Client: The target is a DUF4258 domain-containing protein from Oceanobacillus, with this sequence: MATIMECKHVKECKRKAEIWQENQEKYSAIGQHELDDFLELYDDKKAAIKMDQHFEKRCVERAISTSDVTSILEFGWVIERNETLGNVSVVLLGFTGKPYKPLHVVYHIVSERKWVAVTAYRPISQPWKWSKNYDKRICFCVKDGEL

The starting design is a 63-residue minibinder: MAFEELVKIYKELLKARSSAELIELVDRFRQVFLEFLQQAGPGNDEDVEAFKKLYKRIRRIRR

Predicted structure:
Amino acid sequence: MATIMECKHVKECKRKAEIWQENQEKYSAIGQHELDDFLELYDDKKAAIKMDQHFEKRCVERAISTSDVTSILEFGWVIERNETLGNVSVVLLGFTGKPYKPLHVVYHIVSERKWVAVTAYRPISQPWKWSKNYDKRICFCVKDGEL
Amino acid sequence: MAFEELVKIYKELLKARSSAELIELVDRFRQVFLEFLQQAGPGNDEDVEAFKKLYKRIRRIRR
């Protein structure tokens, strides 16, 4: 259950979350298959991830290391998959650090051999948006409780 | 509790006989592992690293 004190439209967000999760059950499974295939090539050094300077700068600002990002690729799994105008992105969840904290990393899938890291963030900074395992989106308020 | 469930799932994964069974067990393993990690502290580091290595091996099992 989301933290209610930051969600301004609990009933509407519950409805949206049910619909979203129903859709993401199928889409995240597709993304997981894509990740498994990518990792087979990645482990054999036939595929790579790209982290540009903008991504790395944002990671430094958020105290997220390069090893955190690669750890999520290797040991995390897909919780969301989105496709817009042929551009595919996946959200991966894993845990890094000591103590272990959840980390979300978003990748654009450019090809079966190239994934681009787009953003990384700690979902605990917005705990009301996520289920207790940080694997399900449960609040869809955009700004100051707007839907 | 989550730790014990994770160990049971891992043992079943080693014995799995079909691709459908492997897929379901891997999915279950991921969910229980996430719950374990949220309860884990610094004293659990060796266990966490051991299970990460096992998860990496399990993901490569042919289906």

Which part of the target matters here?

Consultant: The site includes a largely acidic helical stretch from Gln32 to Asp43, the aromatic residues Phe75, Trp77 and Phe95, and loops carrying Lys98, Tyr100 and Lys132 through Asp135. The starting design has no reliable placement on the target. All structures and binding effects here are computed predictions, not experimental findings.

Client: Each candidate is compared with the best design so far, the parent sequence. What does glutamine in place of the binder's Lys52 do?

Consultant: The predicted effect is positive, and this becomes the parent sequence. The binder now takes a defined position, with Gln52, in its third helix, resting on target Phe75 and hydrogen bonding to the backbone of target Phe95. A neutral amide may suit these aromatic surroundings better than a charge.

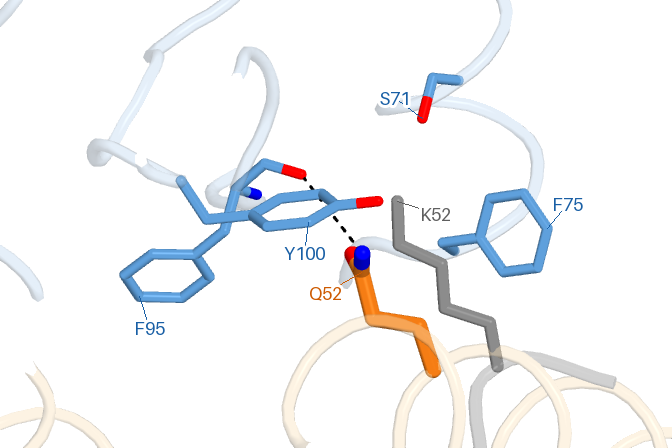
Glutamine (orange) in place of binder Lys52 (gray), with target Phe75, Phe95 and Tyr100 in blue. Throughout, dashed lines are the polar contacts of just the one model drawn; the text goes by what most predictions agree on, which may be fewer bonds.

Client: What about valine in place of Tyr55, in the same helix?

Consultant: The predicted effect is strongly negative. Tyr55 lies against target Phe75 and Trp77, and with valine the binder has no dependable placement. A short, branched side chain probably cannot span both rings, so tyrosine stays.

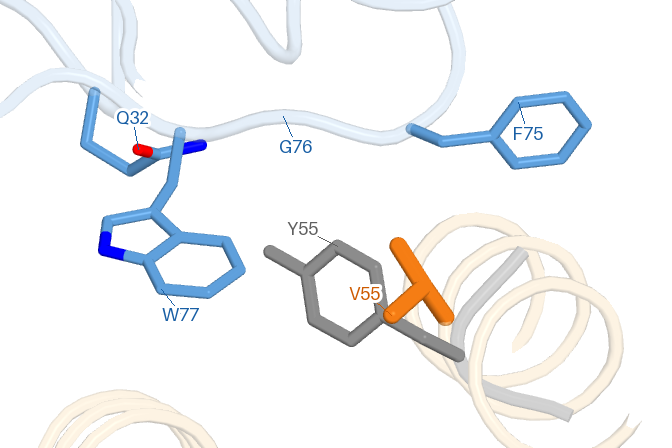
Valine in place of binder Tyr55, with target Phe75, Gly76 and Trp77.

Client: And glutamate in place of the neighboring Lys56?

Consultant: That has a negative predicted effect. Lys56 forms a salt bridge with target Glu74 and leans on Phe75, while the edited binder cannot be placed with confidence. Reversing the charge likely turns attraction into repulsion. Lysine is kept.

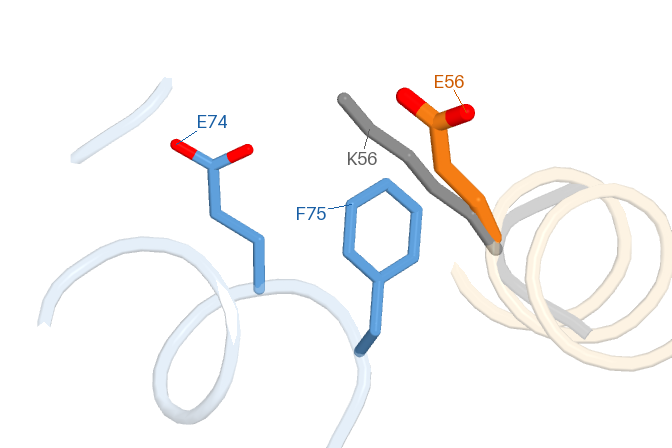
Glutamate in place of binder Lys56, with target Glu74 and Phe75.

Client: How does leucine in place of Tyr55 fare?

Consultant: Its predicted effect is negative, though less so than valine's. No clear arrangement replaces the tyrosine's contacts with target Phe75 and Trp77. Leucine reaches farther than valine, but hydrophobicity alone seems a poor substitute for the flat ring.

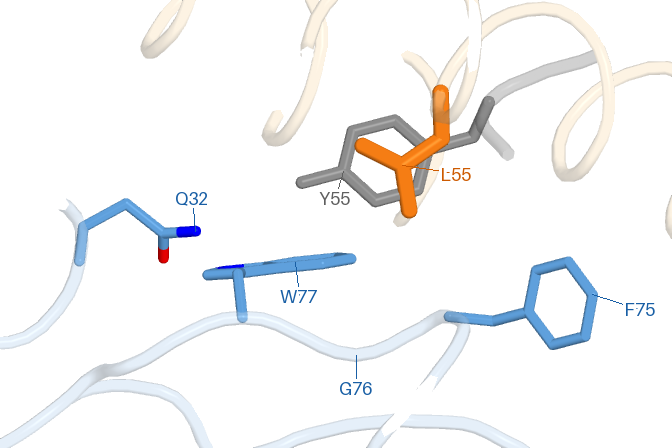
Leucine in place of binder Tyr55, with target Phe75 and Trp77.

Client: In the binder's second helix, what comes of leucine in place of Arg30?

Consultant: The predicted effect is negative, so arginine remains. Arg30 lies against target Trp77, and with leucine the binder's position is uncertain. Arginine can lay its flat, charged end over an aromatic ring, an interaction that leucine cannot offer and that may matter here.

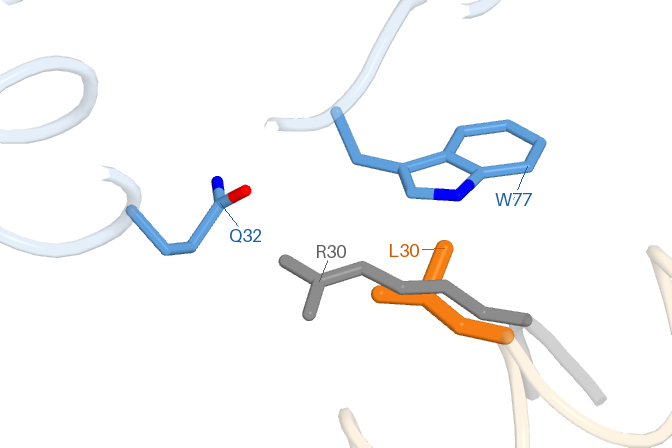
Leucine in place of binder Arg30, with target Gln32 and Trp77.

Client: Suppose the binder has glutamine in place of Arg30, serine in place of Asp45 and tyrosine in place of Val48.

Consultant: Together they have a negative predicted effect, and none is kept. In the parent sequence, Arg30 meets target Trp77. From the third helix, Asp45 touches target Lys98, Pro99 and Tyr100 and hydrogen bonds to the backbone of Tyr100, which binder Val48 also contacts. The candidate has no settled placement, and the loss cannot be assigned to one edit.

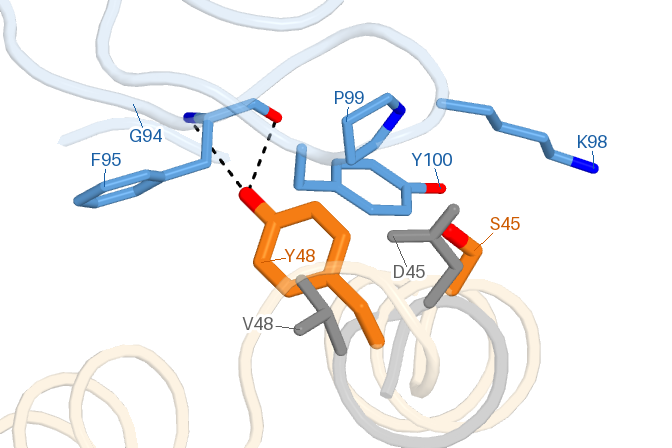
Serine in place of binder Asp45 and tyrosine in place of Val48, with target Lys98, Pro99 and Tyr100.

Client: What does threonine in place of Tyr55 give?

Consultant: A negative predicted effect. The fit against target Phe75 and Trp77 gives way to an uncertain arrangement. Threonine retains a hydroxyl but no ring, which suggests that tyrosine's broad aromatic surface is what counts.

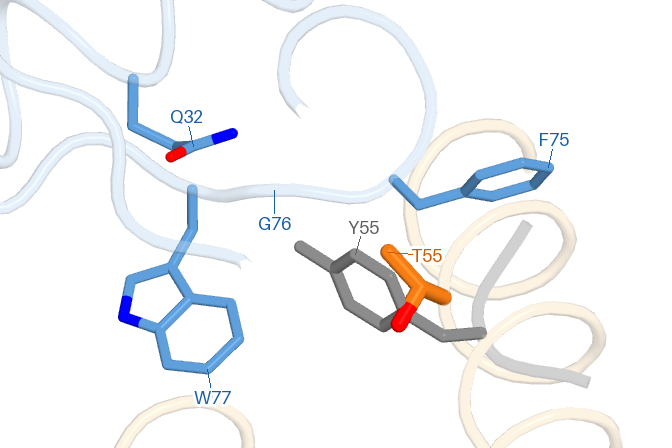
Threonine in place of binder Tyr55, with target Phe75 and Trp77.

Client: And tyrosine in place of Arg59, farther along the third helix?

Consultant: Here the predicted effect is negative. Arg59 pairs with target Asp36 and hydrogen bonds to the target backbone at Glu74 and Gly76. Tyrosine lacks both the charge and the multiple hydrogen bond donors, which may be why this candidate finds no convincing position. Arginine stays.

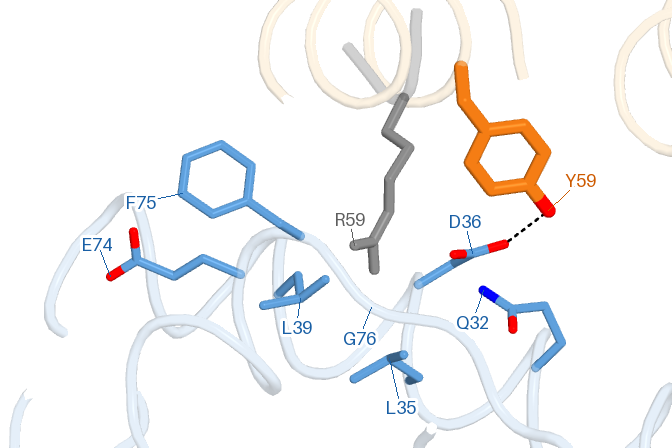
Tyrosine in place of binder Arg59, with target Asp36, Glu74 and Gly76.

Client: What happens with phenylalanine in place of Arg30?

Consultant: The predicted effect is strongly negative. Where arginine meets target Trp77, phenylalanine yields no trustworthy complex. Taken with leucine, this suggests that the position prefers a flexible, positively charged side chain to a purely hydrophobic one.

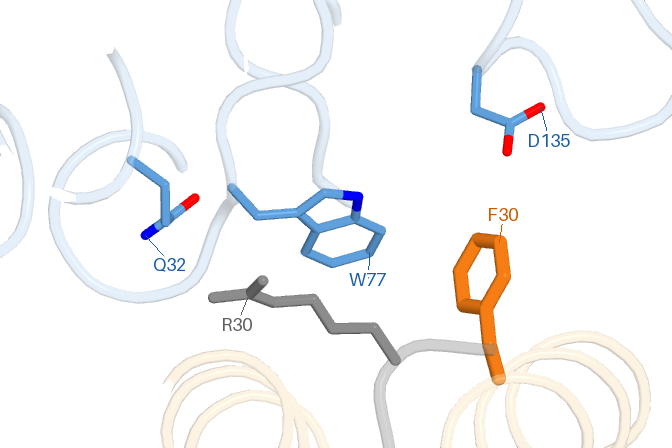
Phenylalanine in place of binder Arg30, with target Gln32, Trp77 and Asp135.

Client: Consider aspartate in place of Arg30, threonine in place of Leu34 and methionine in place of Lys53.

Consultant: The combination's predicted effect is strongly negative, and the parent sequence stands. Before the edits, Arg30 contacts target Trp77, Leu34 in the second helix contacts target Trp77, Phe95 and Asn133, and Lys53 in the third only grazes target Phe75. Afterward the placement is unresolved. Losing Arg30 plausibly contributes, but the other edits may too.

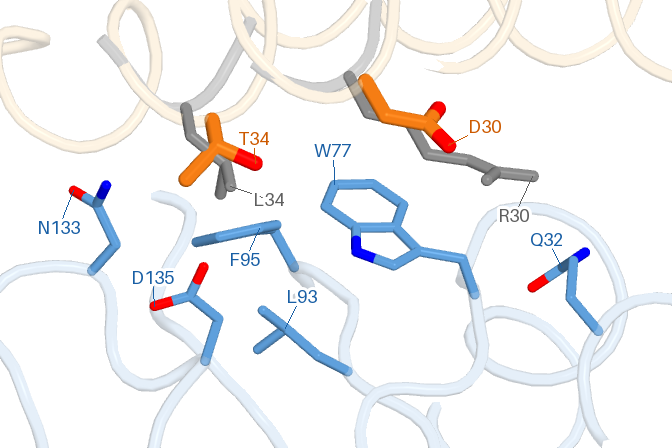
Threonine in place of binder Leu34 and aspartate in place of Arg30, overlaid on the parent sequence's pose, with target Trp77, Phe95 and Asn133.

Client: What about glutamate in place of Asp45?

Consultant: The predicted effect is about neutral, and aspartate stays. Glu45 still touches target Lys98 and Tyr100, but lacks the Pro99 contact and the hydrogen bond to the Tyr100 backbone. Keeping an acid near that lysine may matter more than the exact geometry.

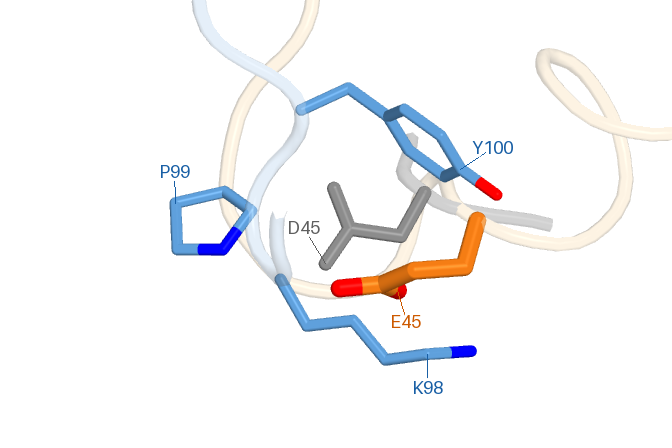
Glutamate in place of binder Asp45, with target Lys98, Pro99 and Tyr100.

Client: How about tyrosine in place of Leu37, in the second helix?

Consultant: The predicted effect is positive, and the edit joins the parent sequence. Leucine contacts target Phe95. Tyrosine keeps that contact, reaches target Pro102 and hydrogen bonds to the backbone of target Tyr100. Elsewhere, binder Phe33 now meets target Phe95, and binder Glu49 hydrogen bonds to target Tyr100. A longer ring with a polar tip seems suited to this junction of strand and loop.

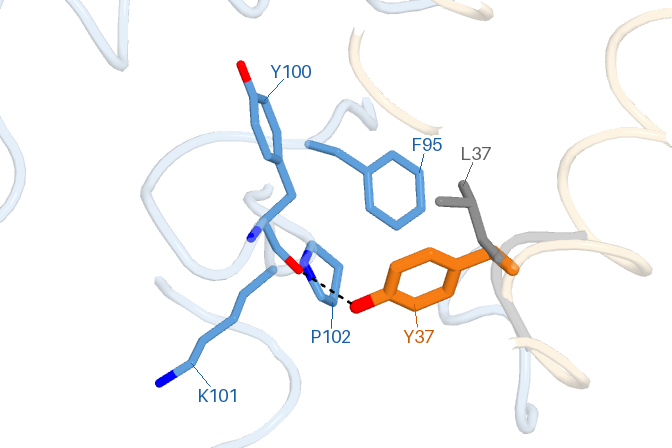
Tyrosine in place of binder Leu37, with target Phe95, Tyr100 and Pro102.

Client: And alanine in place of Leu34?

Consultant: The predicted effect is strongly positive, so Ala34 is carried forward. Leucine touches target Trp77, Phe95, Asn133 and Asp135, while alanine keeps only Phe95 and Asn133. However, binder Gln31 gains a backbone hydrogen bond with target Asn133, and binder Glu35 a salt bridge with target Lys132. Binder Tyr37 trades its hydrogen bond and its contact with target Pro102 for packing against Tyr100, and binder Phe33 leaves target Phe95. The smaller side chain may let the whole helix seat more comfortably.

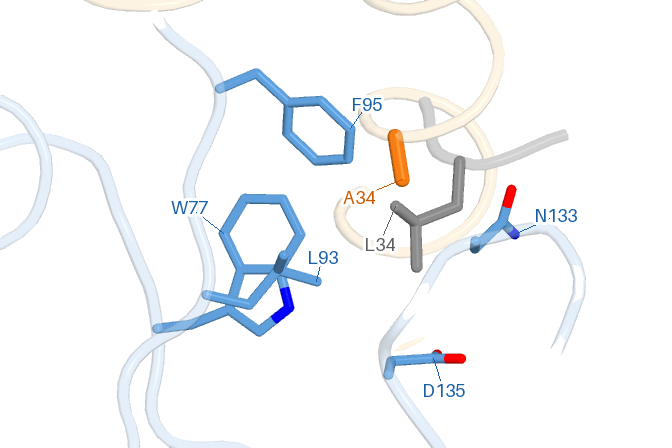
Alanine in place of binder Leu34, with target Trp77, Phe95, Asn133 and Asp135.

Client: What follows from glycine in place of Arg30, tyrosine in place of Val48 and phenylalanine in place of Arg60?

Consultant: A strongly negative predicted effect, so all three are dropped. In the parent sequence, Arg30 rests on target Gln32 and Trp77, Val48 on target Tyr100, and Arg60, in the third helix, brushes target Glu40 and Asp43. The candidate cannot be positioned reliably. Glycine may weaken the helix and tyrosine may crowd the target loop, but neither cause is isolated.

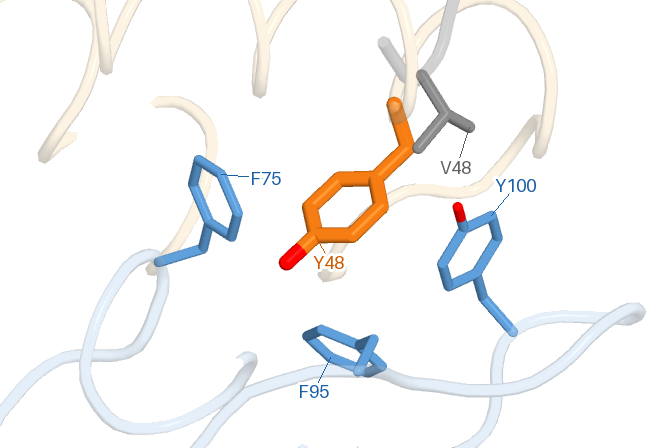
Tyrosine in place of binder Val48, with target Phe75, Phe95 and Tyr100.

Client: With Ala34 present, what does leucine in place of Tyr37 do?

Consultant: The reversal has a negative predicted effect, and tyrosine stays. Both side chains contact target Phe95 and Tyr100. With leucine, binder Ala34 even gains a contact with target Trp77, binder Tyr55 a hydrogen bond to the target's Gly76 backbone, and binder Arg62 a salt bridge with target Asp36. The contacts do not explain this outcome.

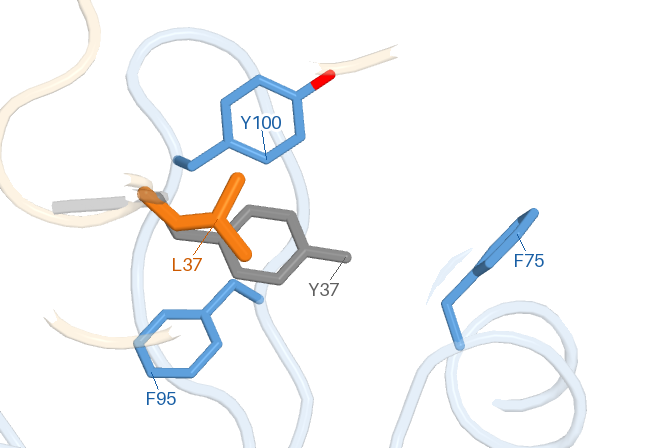
Leucine in place of binder Tyr37, with target Phe95 and Tyr100.

Client: And lysine in place of Arg60?

Consultant: The predicted effect is essentially neutral. Arginine only skims target Glu40 and Asp43, and lysine makes no lasting contact, so there is apparently little to lose in a swap that preserves charge. The parent sequence is unchanged.

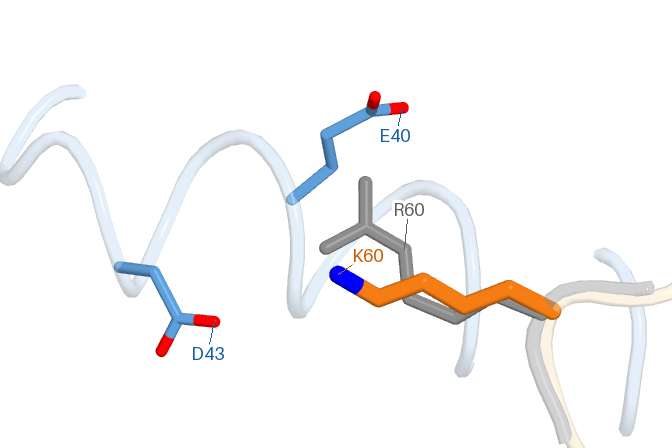
Lysine in place of binder Arg60, with target Glu40 and Asp43.

Client: What about arginine in place of Leu22, isoleucine in place of Val48 and threonine in place of Arg63?

Consultant: The predicted effect is positive, and all three enter the parent sequence. Position 22, in the second helix, has no persistent target contact either way. Ile48 sits against target Tyr100 as valine does, and position 63, in the terminal loop, still just grazes target His33. Isoleucine might fill its space better, but the contacts show no clear cause, and no single edit earns the credit.

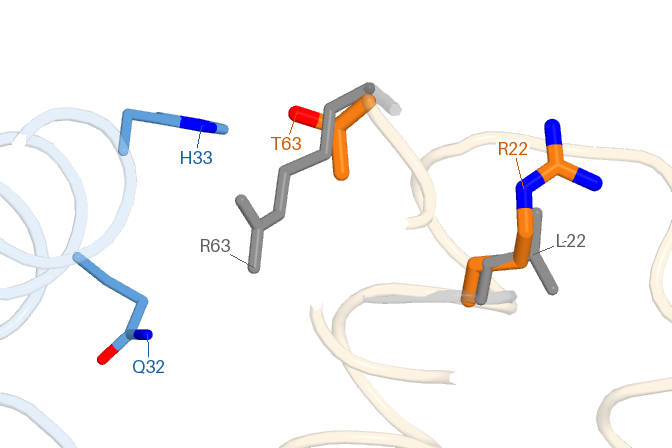
Threonine in place of binder Arg63 and arginine in place of Leu22, with target Gln32 and His33.

Client: How does lysine in place of Gln31, in the second helix, turn out?

Consultant: Its predicted effect is roughly neutral, so glutamine remains. Either residue only lightly touches target Asn133 and Asp135. The salt bridge from binder Glu35 to target Lys132 disappears, which suggests it is not essential.

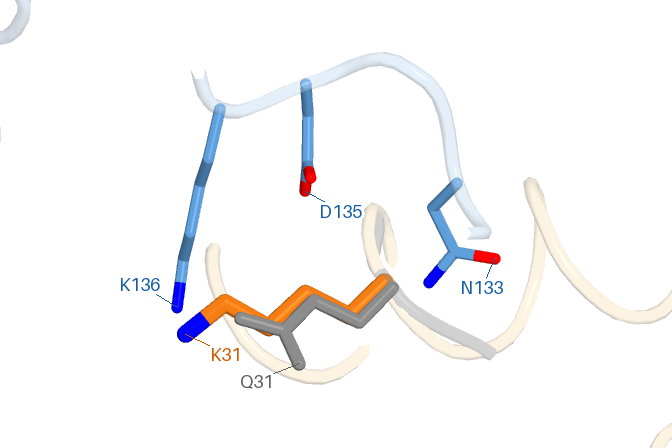
Lysine in place of binder Gln31, with target Asn133, Asp135 and Lys136.

Client: Which design is best overall?

Consultant: The one carrying Arg22, Ala34, Tyr37, Ile48, Gln52 and Thr63. It is predicted to be far better than the start, with a confidently modelled interface: MAFEELVKIYKELLKARSSAERIELVDRFRQVFAEFYQQAGPGNDEDIEAFQKLYKRIRRIRT

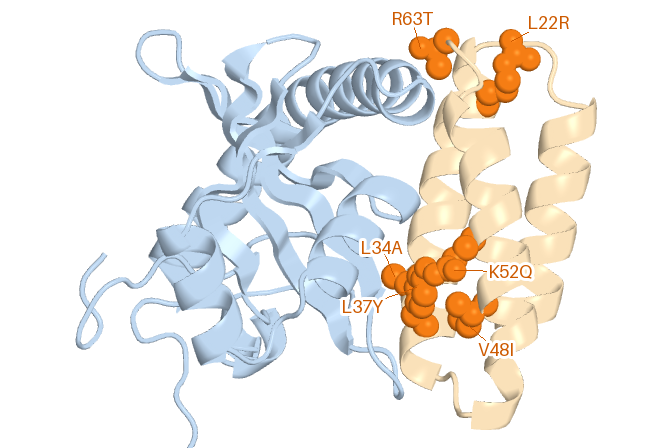
The whole final complex, with the target pale blue, the binder pale orange and side chains that differ from the start as orange spheres.

Client: What does this target want from a binder?

Consultant: The predictions favor two helices covering the target's aromatic residues. The binder's third helix does best with Tyr55 across target Phe75 and Trp77, neutral Gln52 on target Phe75, and positive Lys56 and Arg59 near target Glu74. Its second helix does best with Arg30 on target Trp77, a small alanine at 34, and Tyr37 against target Phe95 and Tyr100.

Around that core, the modelled interface has an aliphatic residue at binder position 48 on target Tyr100, and an acid at 45 beside target Lys98. Binder Gln38 hydrogen bonds to target Lys132 and Asn133, and binder Arg62 pairs with target Asp37 and Glu40, though no edit tests either. Binder Arg60 pairs with target Asp43 in the final complex, but lysine appears tolerated there, as it does at 31.

The predictions argue against smaller, nonaromatic residues at binder position 55, hydrophobic ones at 30, glutamate at 56, tyrosine at 59, and leucine at 34 or 37. Tyrosine at 48 is also suspect, although it appears only alongside other edits.